# Design review: a minibinder against L-threonylcarbamoyladenylate synthase

This site on L-threonylcarbamoyladenylate synthase from Desulfobulbales posed a problem of mixed chemistry. Methionine, leucine and tryptophan side chains lay among both basic and acidic residues, spread over helices and loops. A binder had to fit a surface where groups that avoid water sat beside groups that are costly to remove from it.

Target sequence, possibly one domain of the enzyme: MTWCWMSKKKLRKSMGKSLSSDRVGTSLTLAAEHLRRGGIVAFPTETYYGLAVDPDCALAVTKVFAAKQRQEHKPLLLLIENKAQLTTIVQDVPQLYEPLMKRYWPGPLTLIFRAQRHINPQITGQTGTVGIRISPHPVAEQLVQRMGKPITATSANISGLSPARSPQEVIAMLGDRVDYIVDGGITGGGLCSTVVGIRNNRLFLFRRGQLILSEELAETGDEK

Starting 90-residue minibinder: MSEEERRRELLRKFDEFMAELEKALYRFIREVGGDLEAFLRKAEEEIRKLAKFMPQQQDVEKFIRDYKIMVRLNRRAGLSLEEIVKKFME

Structure prediction before any mutation:
């Protein structure tokens, strides 16, 4: 199956519509419009700026990998508004995750789920799994809400470099590869979200982050 | 010039740009066969040439990057260059 967000008809339609020429601003309405058009939007989080695209736009997903010079086997994360959105993107919700979601979502916890078959393999890094989080940050929350569907999330950086902490750093690193930047000023830095999955019917730590789960992980432990 | 007149002129120039680009892209396909990288180099050069007559030239490099990504994505999906150009011009 092929698709093309970039066709004469679509480009002509976009040129007939007036959009602000400013690439940096506080309008989440404009940010969402850029996402719906297959654009890349940079947005602030509590630590670093992230990049979002519409996960259902294969061109946009490919563009973010190119902008970051990201290896195709490295997955992206999805941000969701609420647990109900899981039913459209994951095959099942493991019982082991229920206490974690209840206690820590919204929050700095990313959980790895088996993805539904329609999820773009570039997002899963060809693994059939996807990391998902309900972000506590007001900008991320409102952006997902205005889109009415999950959005991708990845750090605003070229692979191997530190993520951007300001709109100026996004511009300096990524240039016009980013279509809109939600200005949240300078972010705080620090550790990213903790990433947890399941191996051998036990919780498994994939990435150490802000959230300390030592008791939960010790109880389930790595079996192999 | 009114805003409506500026919009109509922009769309007219876009239509001319796309018409000339279409002719060039089909010509390049005949010149390079299935050689993707040669096709992309020729397309990039022609887009730059044609874009100098467009009002918003700051978007040219973005257009080229997005176009090349679109072509590569569809080639990876199995479409021929001819099929890709045909769909692009729809």
């Amino acid at each position: 199956m092929t698709w093309c967000w970039m066709s004469k008809k679509k480009l002509r339609k976009s040129m007939g519509k007036s959009l602000s020429s400013d690439r940096v601003g506080t309008s989440l309405t404009l940010a969402a419009e850029h996402l719906r058009r297959g654009g890349i939007v940079a947005f602030p989080t509590e630590t670093y700026y992230g990049l979002a695209v519409d996960p259902d736009c294969a061109l946009a997903v490919t563009k973010v990998f190119a902008a970051k010079q990201r290896q195709e086997h490295k997955p992206l994360l999805l941000l969701i508004e609420n647990k109900a959105q899981l039913t459209t993107i994951v095959q099942d919700v493991p019982q082991l995750y229920e206490p974690l979601m209840k206690r820590y979502w919204p929050g700095p916890l990313t959980l790895i789920f088996r993805a539904q078959r329609h999820i773009n393999p570039q997002i899963t890094g060809q693994t059939g799994t996807v990391g998902i989080r309900i972000s506590p940050h007001p900008v991320a929350e409102q952006l997902v809400q205005r889109m009415g569907k999950p959005i991708t999330a990845t750090s605003a950086n070229i692979s191997g470099l530190s993520p951007a902490r300001s709109p100026q750093e996004v511009i300096a690193m990524l240039g016009d590869r980013v279509d809109y930047i939600v200005d949240g000023g300078i972010t705080g830095g620090g550790l990213c979200s903790t990433v947890v999955g399941i191996r051998n019917n036990r919780l498994f730590l994939f990435r150490r982050g802000q959230l300390i789960l030592s008791e939960e992980l010790a109880e389930t432990g790595d079996e192999k | 010039m009114s805003e409506e007149e500026r919009r109509r002129e922009l769309l007219r120039k876009f239509d001319e740009f796309m018409a000339e680009l279409e002719k060039a892209l089909y010509r390049f396909i005949r010149e390079v066969g299935g050689d993707l990288e040669a096709f992309l180099r020729k397309a990039e050069e022609e887009i730059r040439k044609l874009a100098k007559f467009m009002p918003q030239q700051q978007d040219v490099e973005k257009f080229i990057r997005d176009y090349k990504i679109m072509v590569r994505l569809n080639r990876r999906a199995g479409l021929s260059l001819e099929e890709i150009v045909k769909k692009f011009m729809e």

All structures and binding effects described here were computed rather than measured. Each candidate was made from, and compared with, the best design up to that point, called the parent. Mutations always refer to the binder.

## D15T

D15T, in helix 1, scored far below the parent. The aspartate had packed against target R12 and formed a salt bridge with it. Threonine has no charge to offer the arginine, which plausibly explained the loss, although the candidate could not be placed reliably on the target.

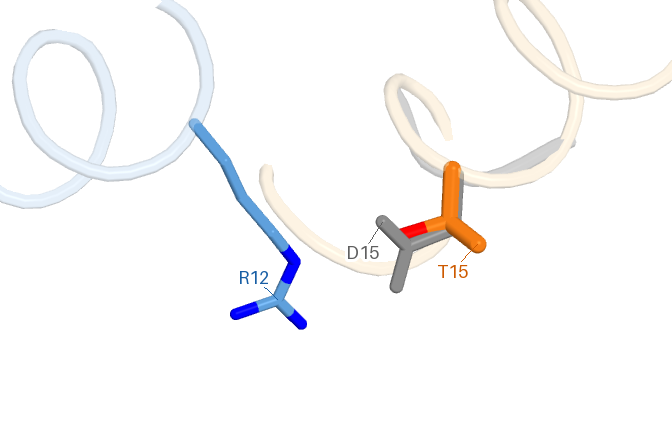
D15T is overlaid on the parent's pose, with the old side chain in gray, the new one in orange and target R12 in blue. Each close-up shows one of several predicted models, with close polar atoms joined by dashes; a bond that most other predictions lack is treated as absent in the text.

## D66N/I69Y

The helix 3 pair D66N/I69Y brought a large predicted loss. Binder D66 had touched target M6 and paired with target K63, while binder I69 had rested against target L59, T62 and K63. The new binding geometry was uncertain. Removing the charge, crowding the surface with a tyrosine ring, or both could have been responsible.

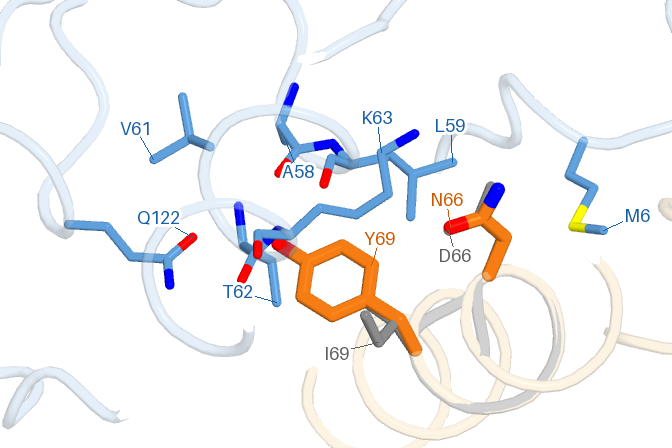
D66N/I69Y is superimposed on the parent's pose, near target residues including M6, L59, T62 and K63.

## L73F

With L73F in helix 3, the candidate scored below the parent. Leucine had lain against target W3 and A58. Phenylalanine is also hydrophobic, but its broad, rigid ring may have fitted this space less well. No dependable pose was available to check that reading.

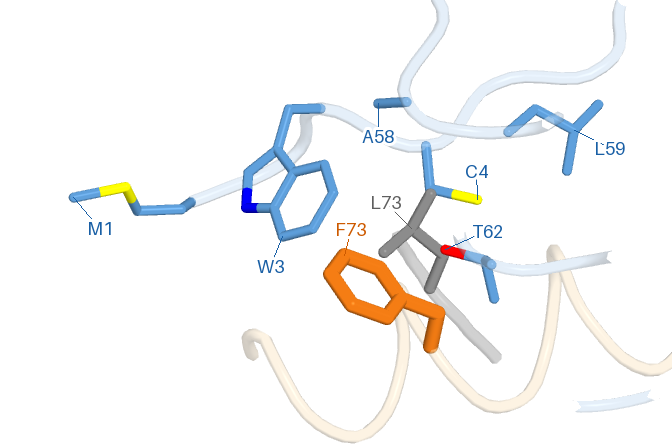
L73F is shown with nearby target residues, including W3, A58, L59 and T62.

## I69A

I69A gave a predicted loss. Alanine probably could not span the distance from helix 3 to target L59, T62 and K63, which isoleucine had covered. That inference rested on the parent's contacts, since the candidate's placement was unresolved.

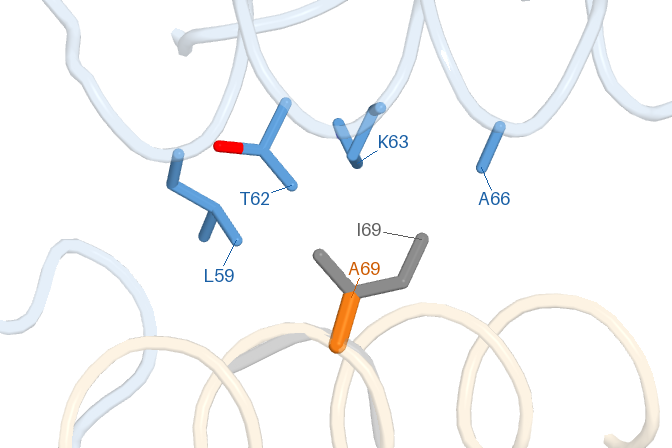
I69A is laid onto the parent's pose beside target L59, T62, K63 and A66.

## D59N

D59N, in a binder loop, scored above the parent and was carried forward. Neither residue held a steady contact with the target in this comparison, so direct contacts did not explain the gain. Removing a negative charge may have eased longer-range repulsion from acidic target residues.

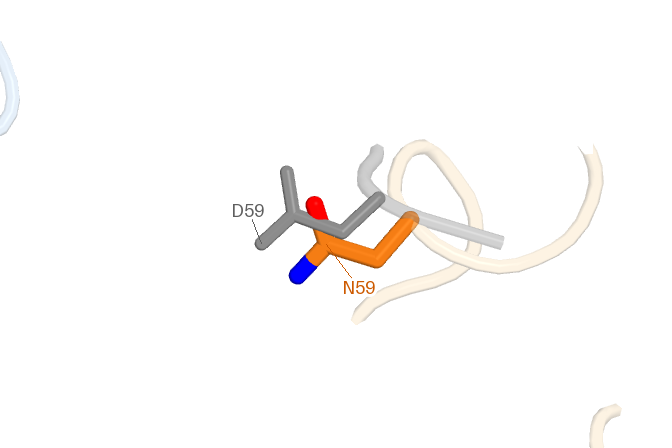
D59N is shown with no target residue close enough to be drawn.

## Q58F/R76K

Q58F/R76K produced a predicted gain, and this candidate became the parent. At binder loop position 58, glutamine had made no lasting contact, whereas phenylalanine packed against target M15. In helix 3, lysine kept the salt bridge that arginine had made with target E72. Elsewhere, binder R7 picked up target L19, and binder F14 lost target K8.

Aromatic rings pair well with methionine, making the new packing an attractive explanation, but neither mutation was tested alone.

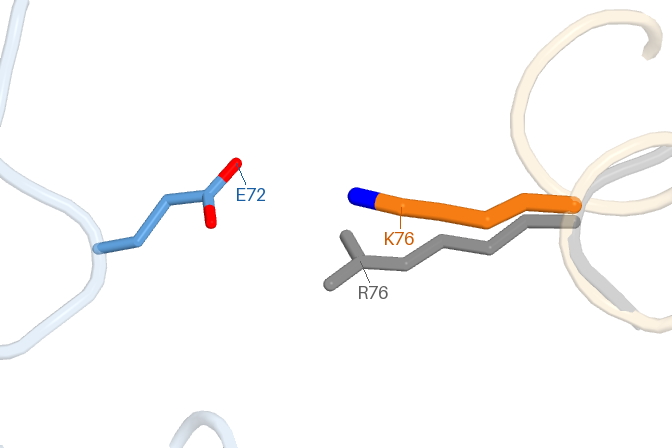
R76K is shown beside target E72.

## I69V

The I69V candidate scored below the parent. Valine kept the contacts with target L59 and T62 but no longer reached target K63. It is only one carbon smaller than isoleucine, so this result, together with I69A, suggested that the position needed enough nonpolar reach to cover the whole patch.

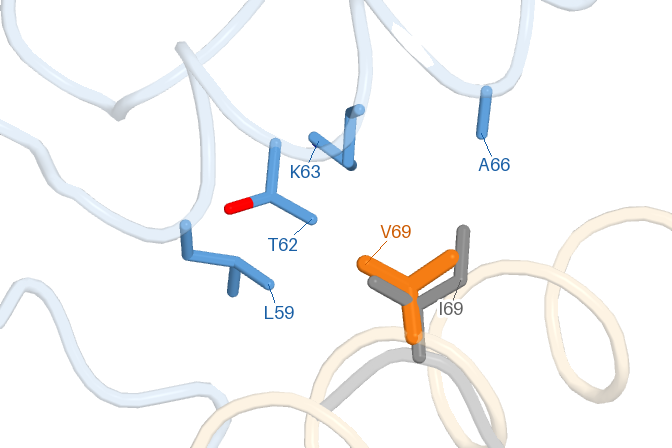
I69V appears among target L59, T62, K63 and A66.

## N74G/A77K

N74G/A77K, in helix 3, scored above the parent, and both mutations were kept. Binder N74 had packed against target W5, while glycine only grazed target W3 and W5. At binder position 77, both alanine and lysine lay against target W3.

Lysine can lay its long chain and charged tip along a tryptophan ring, and glycine may have made room for the two bulky rings. The contacts did not establish which change mattered.

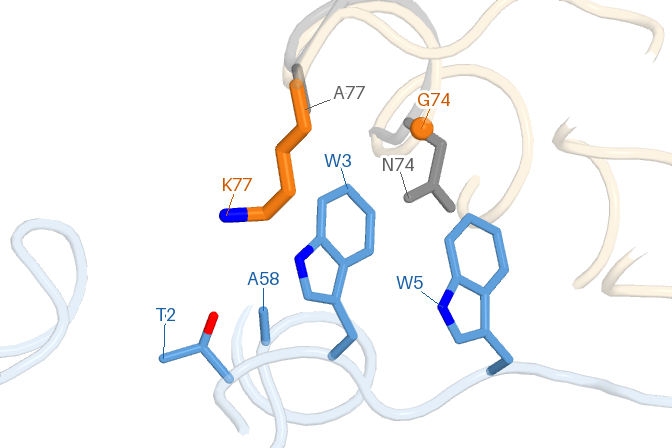
N74G/A77K is shown with target T2, W3, W5 and A58.

## K77I/F88D

A large predicted loss followed K77I/F88D, which left no trustworthy pose. Binder K77 had contacted target W3. Binder F88, in helix 4, had packed against target M6 and L11 while sharing a backbone hydrogen bond with target K8. Putting a carboxylate on that nonpolar patch seemed the likelier cause, though the pair did not isolate it.

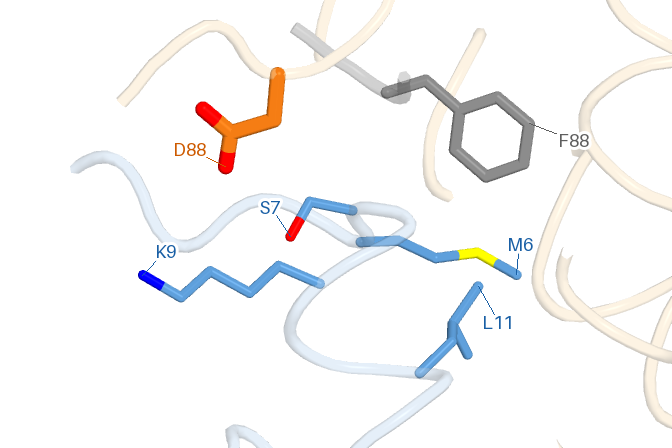
F88D is overlaid on the parent's pose near target M6, S7, K9 and L11.

## R6F/K87V

R6F/K87V scored far below the parent. Binder R6, in helix 1, had only brushed target L19, and binder K87, in helix 4, had rested on target W5. The candidate's position on the target was uncertain. Loss of the lysine–tryptophan contact was one possible cause, and trading two charged residues for hydrophobic ones was another.

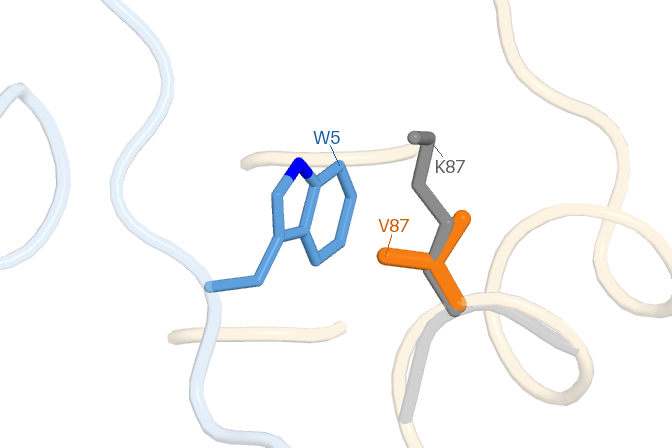
K87V is superimposed on the parent's pose next to target W5.

## D15Q

For D15Q, the predicted loss was large. Glutamine made only glancing contact with target R12, and the salt bridge was gone. Binder R7 also lost its hydrogen bond to the backbone of target G16, and binder F63 and D66 came away from target M6. With threonine and glutamine both faring poorly, the negative charge at position 15 appeared to help seat the wider interface.

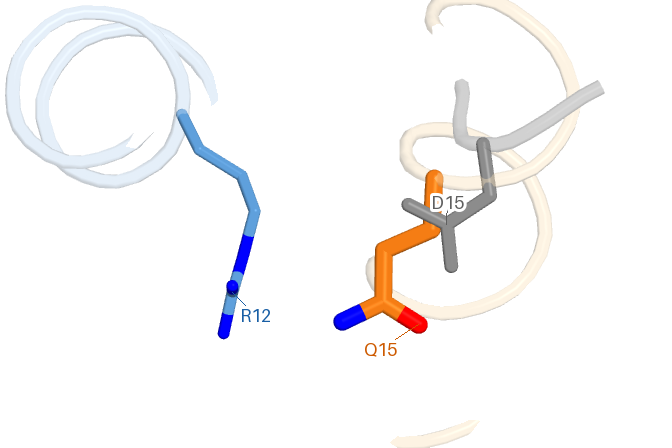
D15Q is shown beside target R12.

## L11Y/M18Q

The helix 1 pair L11Y/M18Q scored far below the parent. Binder L11 had covered target R12, M15 and G16, and tyrosine kept all of these except M15. Glutamine at position 18 still met target K8, and binder L73 gained contact with target W3. Poorer coverage of the target methionine, or a more polar partner for the lysine's hydrocarbon chain, could have accounted for the drop.

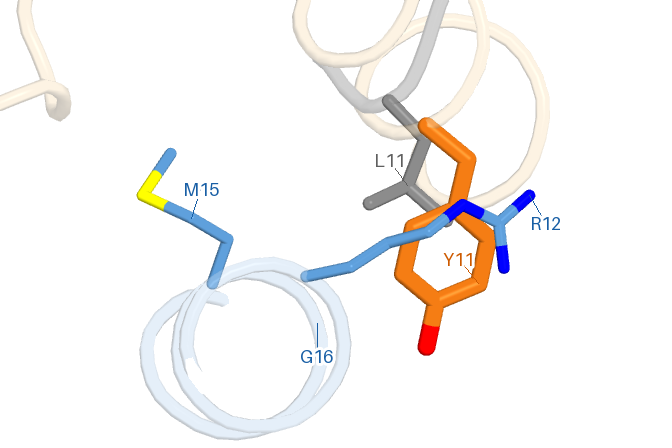
L11Y appears with target R12, M15 and G16.

## L73A

L73A led to a predicted loss. In this parent, leucine packed against target A58 and L59, whereas alanine touched target W3 instead. Binder I69 also lost target L59, although binder E90 gained a backbone hydrogen bond with target K9. Since both a smaller and a larger side chain had scored lower, leucine's size and shape seemed well matched to the space.

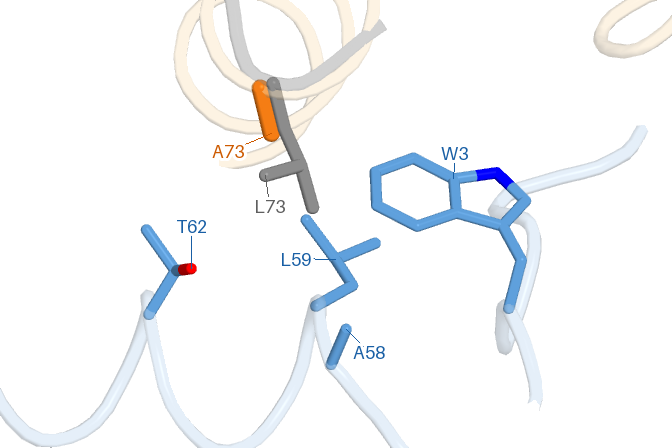
L73A is shown among target W3, A58, L59 and T62.

## L79M/K87E

The candidate carrying L79M/K87E scored far below the parent. Methionine preserved the contacts of binder loop position 79 with target W3 and W5. At position 87, lysine's packing against target W5 gave way to marginal contact between glutamate and target W5 and S7. The charge reversal was the stronger suspect, because an electron-rich indole face favors cations, but a cost from L79M could not be excluded.

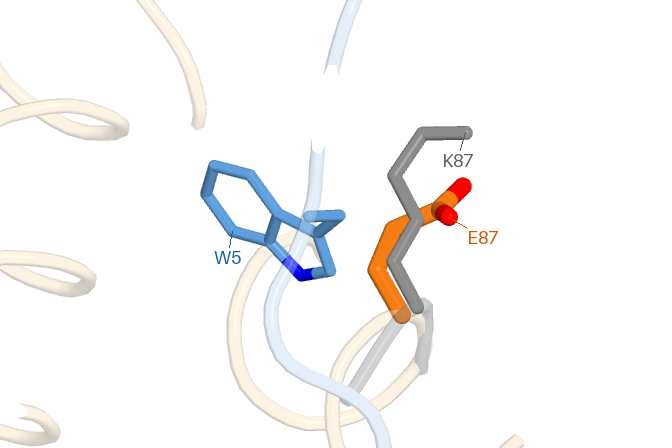
K87E is shown next to target W5.

## R65N/D66E

R65N/D66E, in helix 3, resulted in a large predicted loss. Binder R65 had formed a salt bridge with target D176 and packed against the like-charged target R177, while asparagine held no steady contact. Glutamate at position 66 kept target M6 and added a salt bridge with target K63, but it also approached the negative charge of target D179. The lost arginine contacts, the new repulsion, or both apparently outweighed the added ion pair.

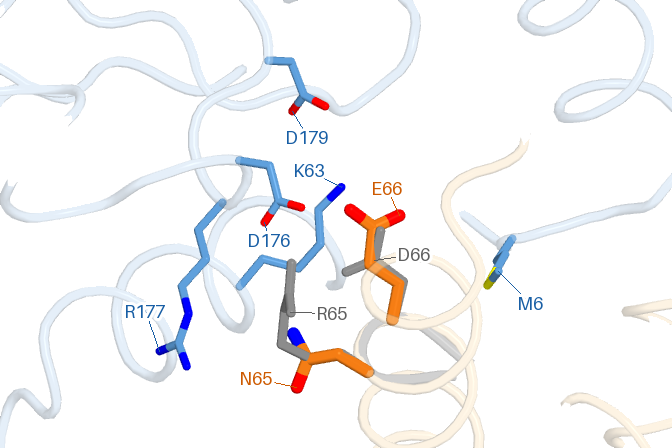
R65N/D66E appears with target M6, K63, D176, R177 and D179.

## E3N/D66I

E3N/D66I scored far below the parent, and its binding geometry remained unsettled. Binder E3, in helix 1, had no consistent target partner, whereas binder D66 lay against target M6. A branched, nonpolar isoleucine may have been poorly suited to a spot so near target K63. An indirect effect of E3N was also possible.

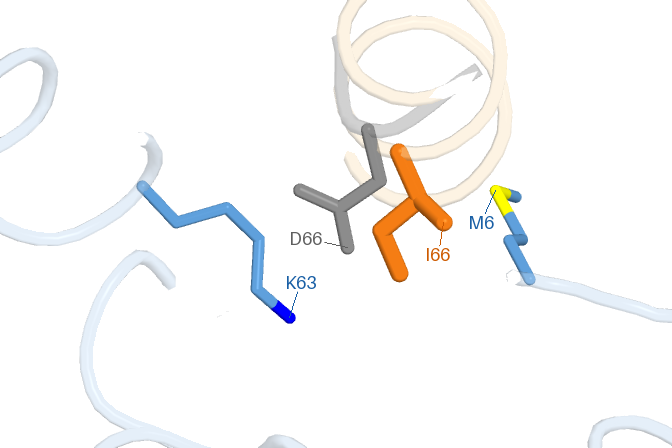
D66I is laid onto the parent's pose beside target M6 and K63.

## K77V

K77V scored about level with the parent, which was retained. Valine packed against target W3, as lysine had. Binder L73 also gained contact with that tryptophan, and binder E90 formed a backbone hydrogen bond with target K9. A positive charge therefore seemed dispensable at position 77, which weakened any charge-based explanation of the N74G/A77K gain.

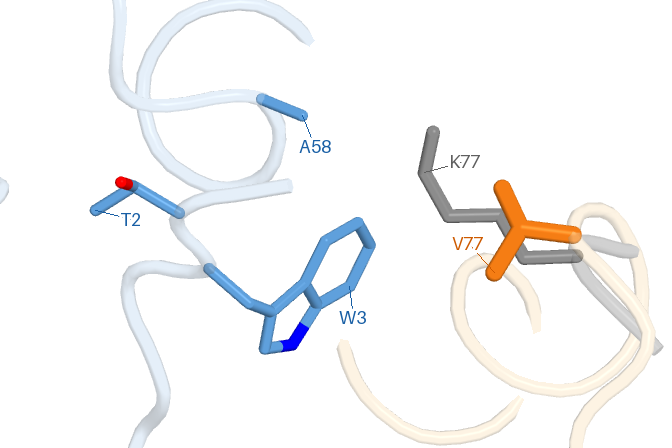
K77V is shown with target T2, W3 and A58.

## K62R/Y67F

K62R/Y67F, in helix 3, gave a predicted loss. Arginine kept the salt bridge with target D179 and stayed near the like-charged target K63, but lysine's hydrogen bond to the backbone of target D176 became simple packing. Phenylalanine retained tyrosine's contact with target M6. Elsewhere, binder M70 lost target L59 and binder F88 lost target L11, suggesting that even this conservative pair had shifted the fit.

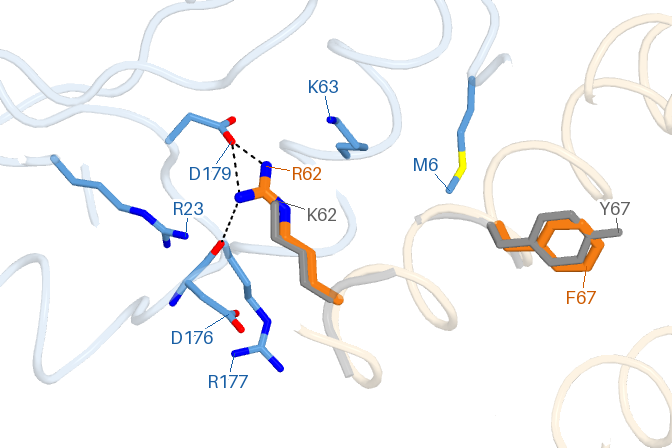
K62R/Y67F is shown among target residues including M6, K63, D176 and D179.

## Q58F/D59N/N74G/R76K/A77K

Sequence of the best design overall: MSEEERRRELLRKFDEFMAELEKALYRFIREVGGDLEAFLRKAEEEIRKLAKFMPQQFNVEKFIRDYKIMVRLGRKKGLSLEEIVKKFME

This design combined D59N, Q58F/R76K and N74G/A77K. It scored far above the start, and its interface was predicted with confidence. In its model, binder N59 formed a hydrogen bond with target D176, a contact not seen consistently when that mutation entered. The salt bridge from binder K76 to target E72 was no longer among the steady contacts.

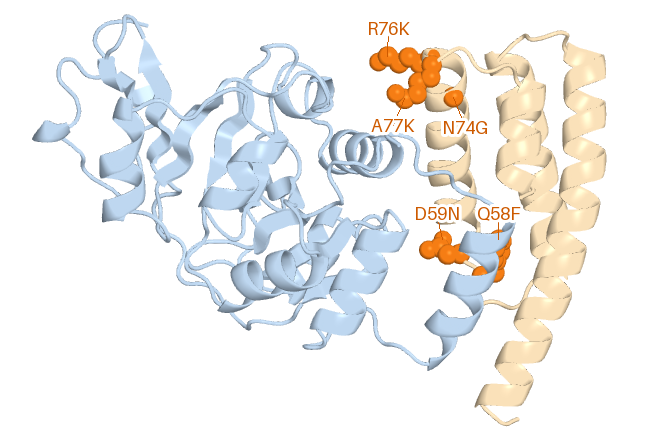
The final complex is shown with the target in pale blue, the binder in pale orange and the side chains that differ from the start as orange spheres.

## What this target wants from a binder

The predictions favored closely fitted hydrophobic coverage. Binder L10, L11, F14 and F58 gathered around target M15, while binder F63 and F88 covered target M6 and L11, with binder Y67 and M70 also meeting target M6. Single mutations supported isoleucine at binder position 69 and leucine at 73, against the target helix bearing A58, L59, T62 and K63. Shrinking either, or enlarging position 73, brought predicted losses.

Among the polar contacts, the clearest preference was for aspartate at binder position 15, opposite target R12. Asparagine was favored over aspartate at position 59. The predictions also supported keeping binder K62, R65 and D66 near the charged cluster of target K63, D176 and D179, and binder K87 against target W5, although that evidence came only from paired mutations. Binder position 77 accepted either lysine or valine against target W3.

The models argued against neutralizing binder position 15 and, less directly, against acids at 87 or 88 and tyrosine at 11 or 69. An added salt bridge or hydrogen bond did not ensure a predicted gain when established contacts were lost in the same candidate.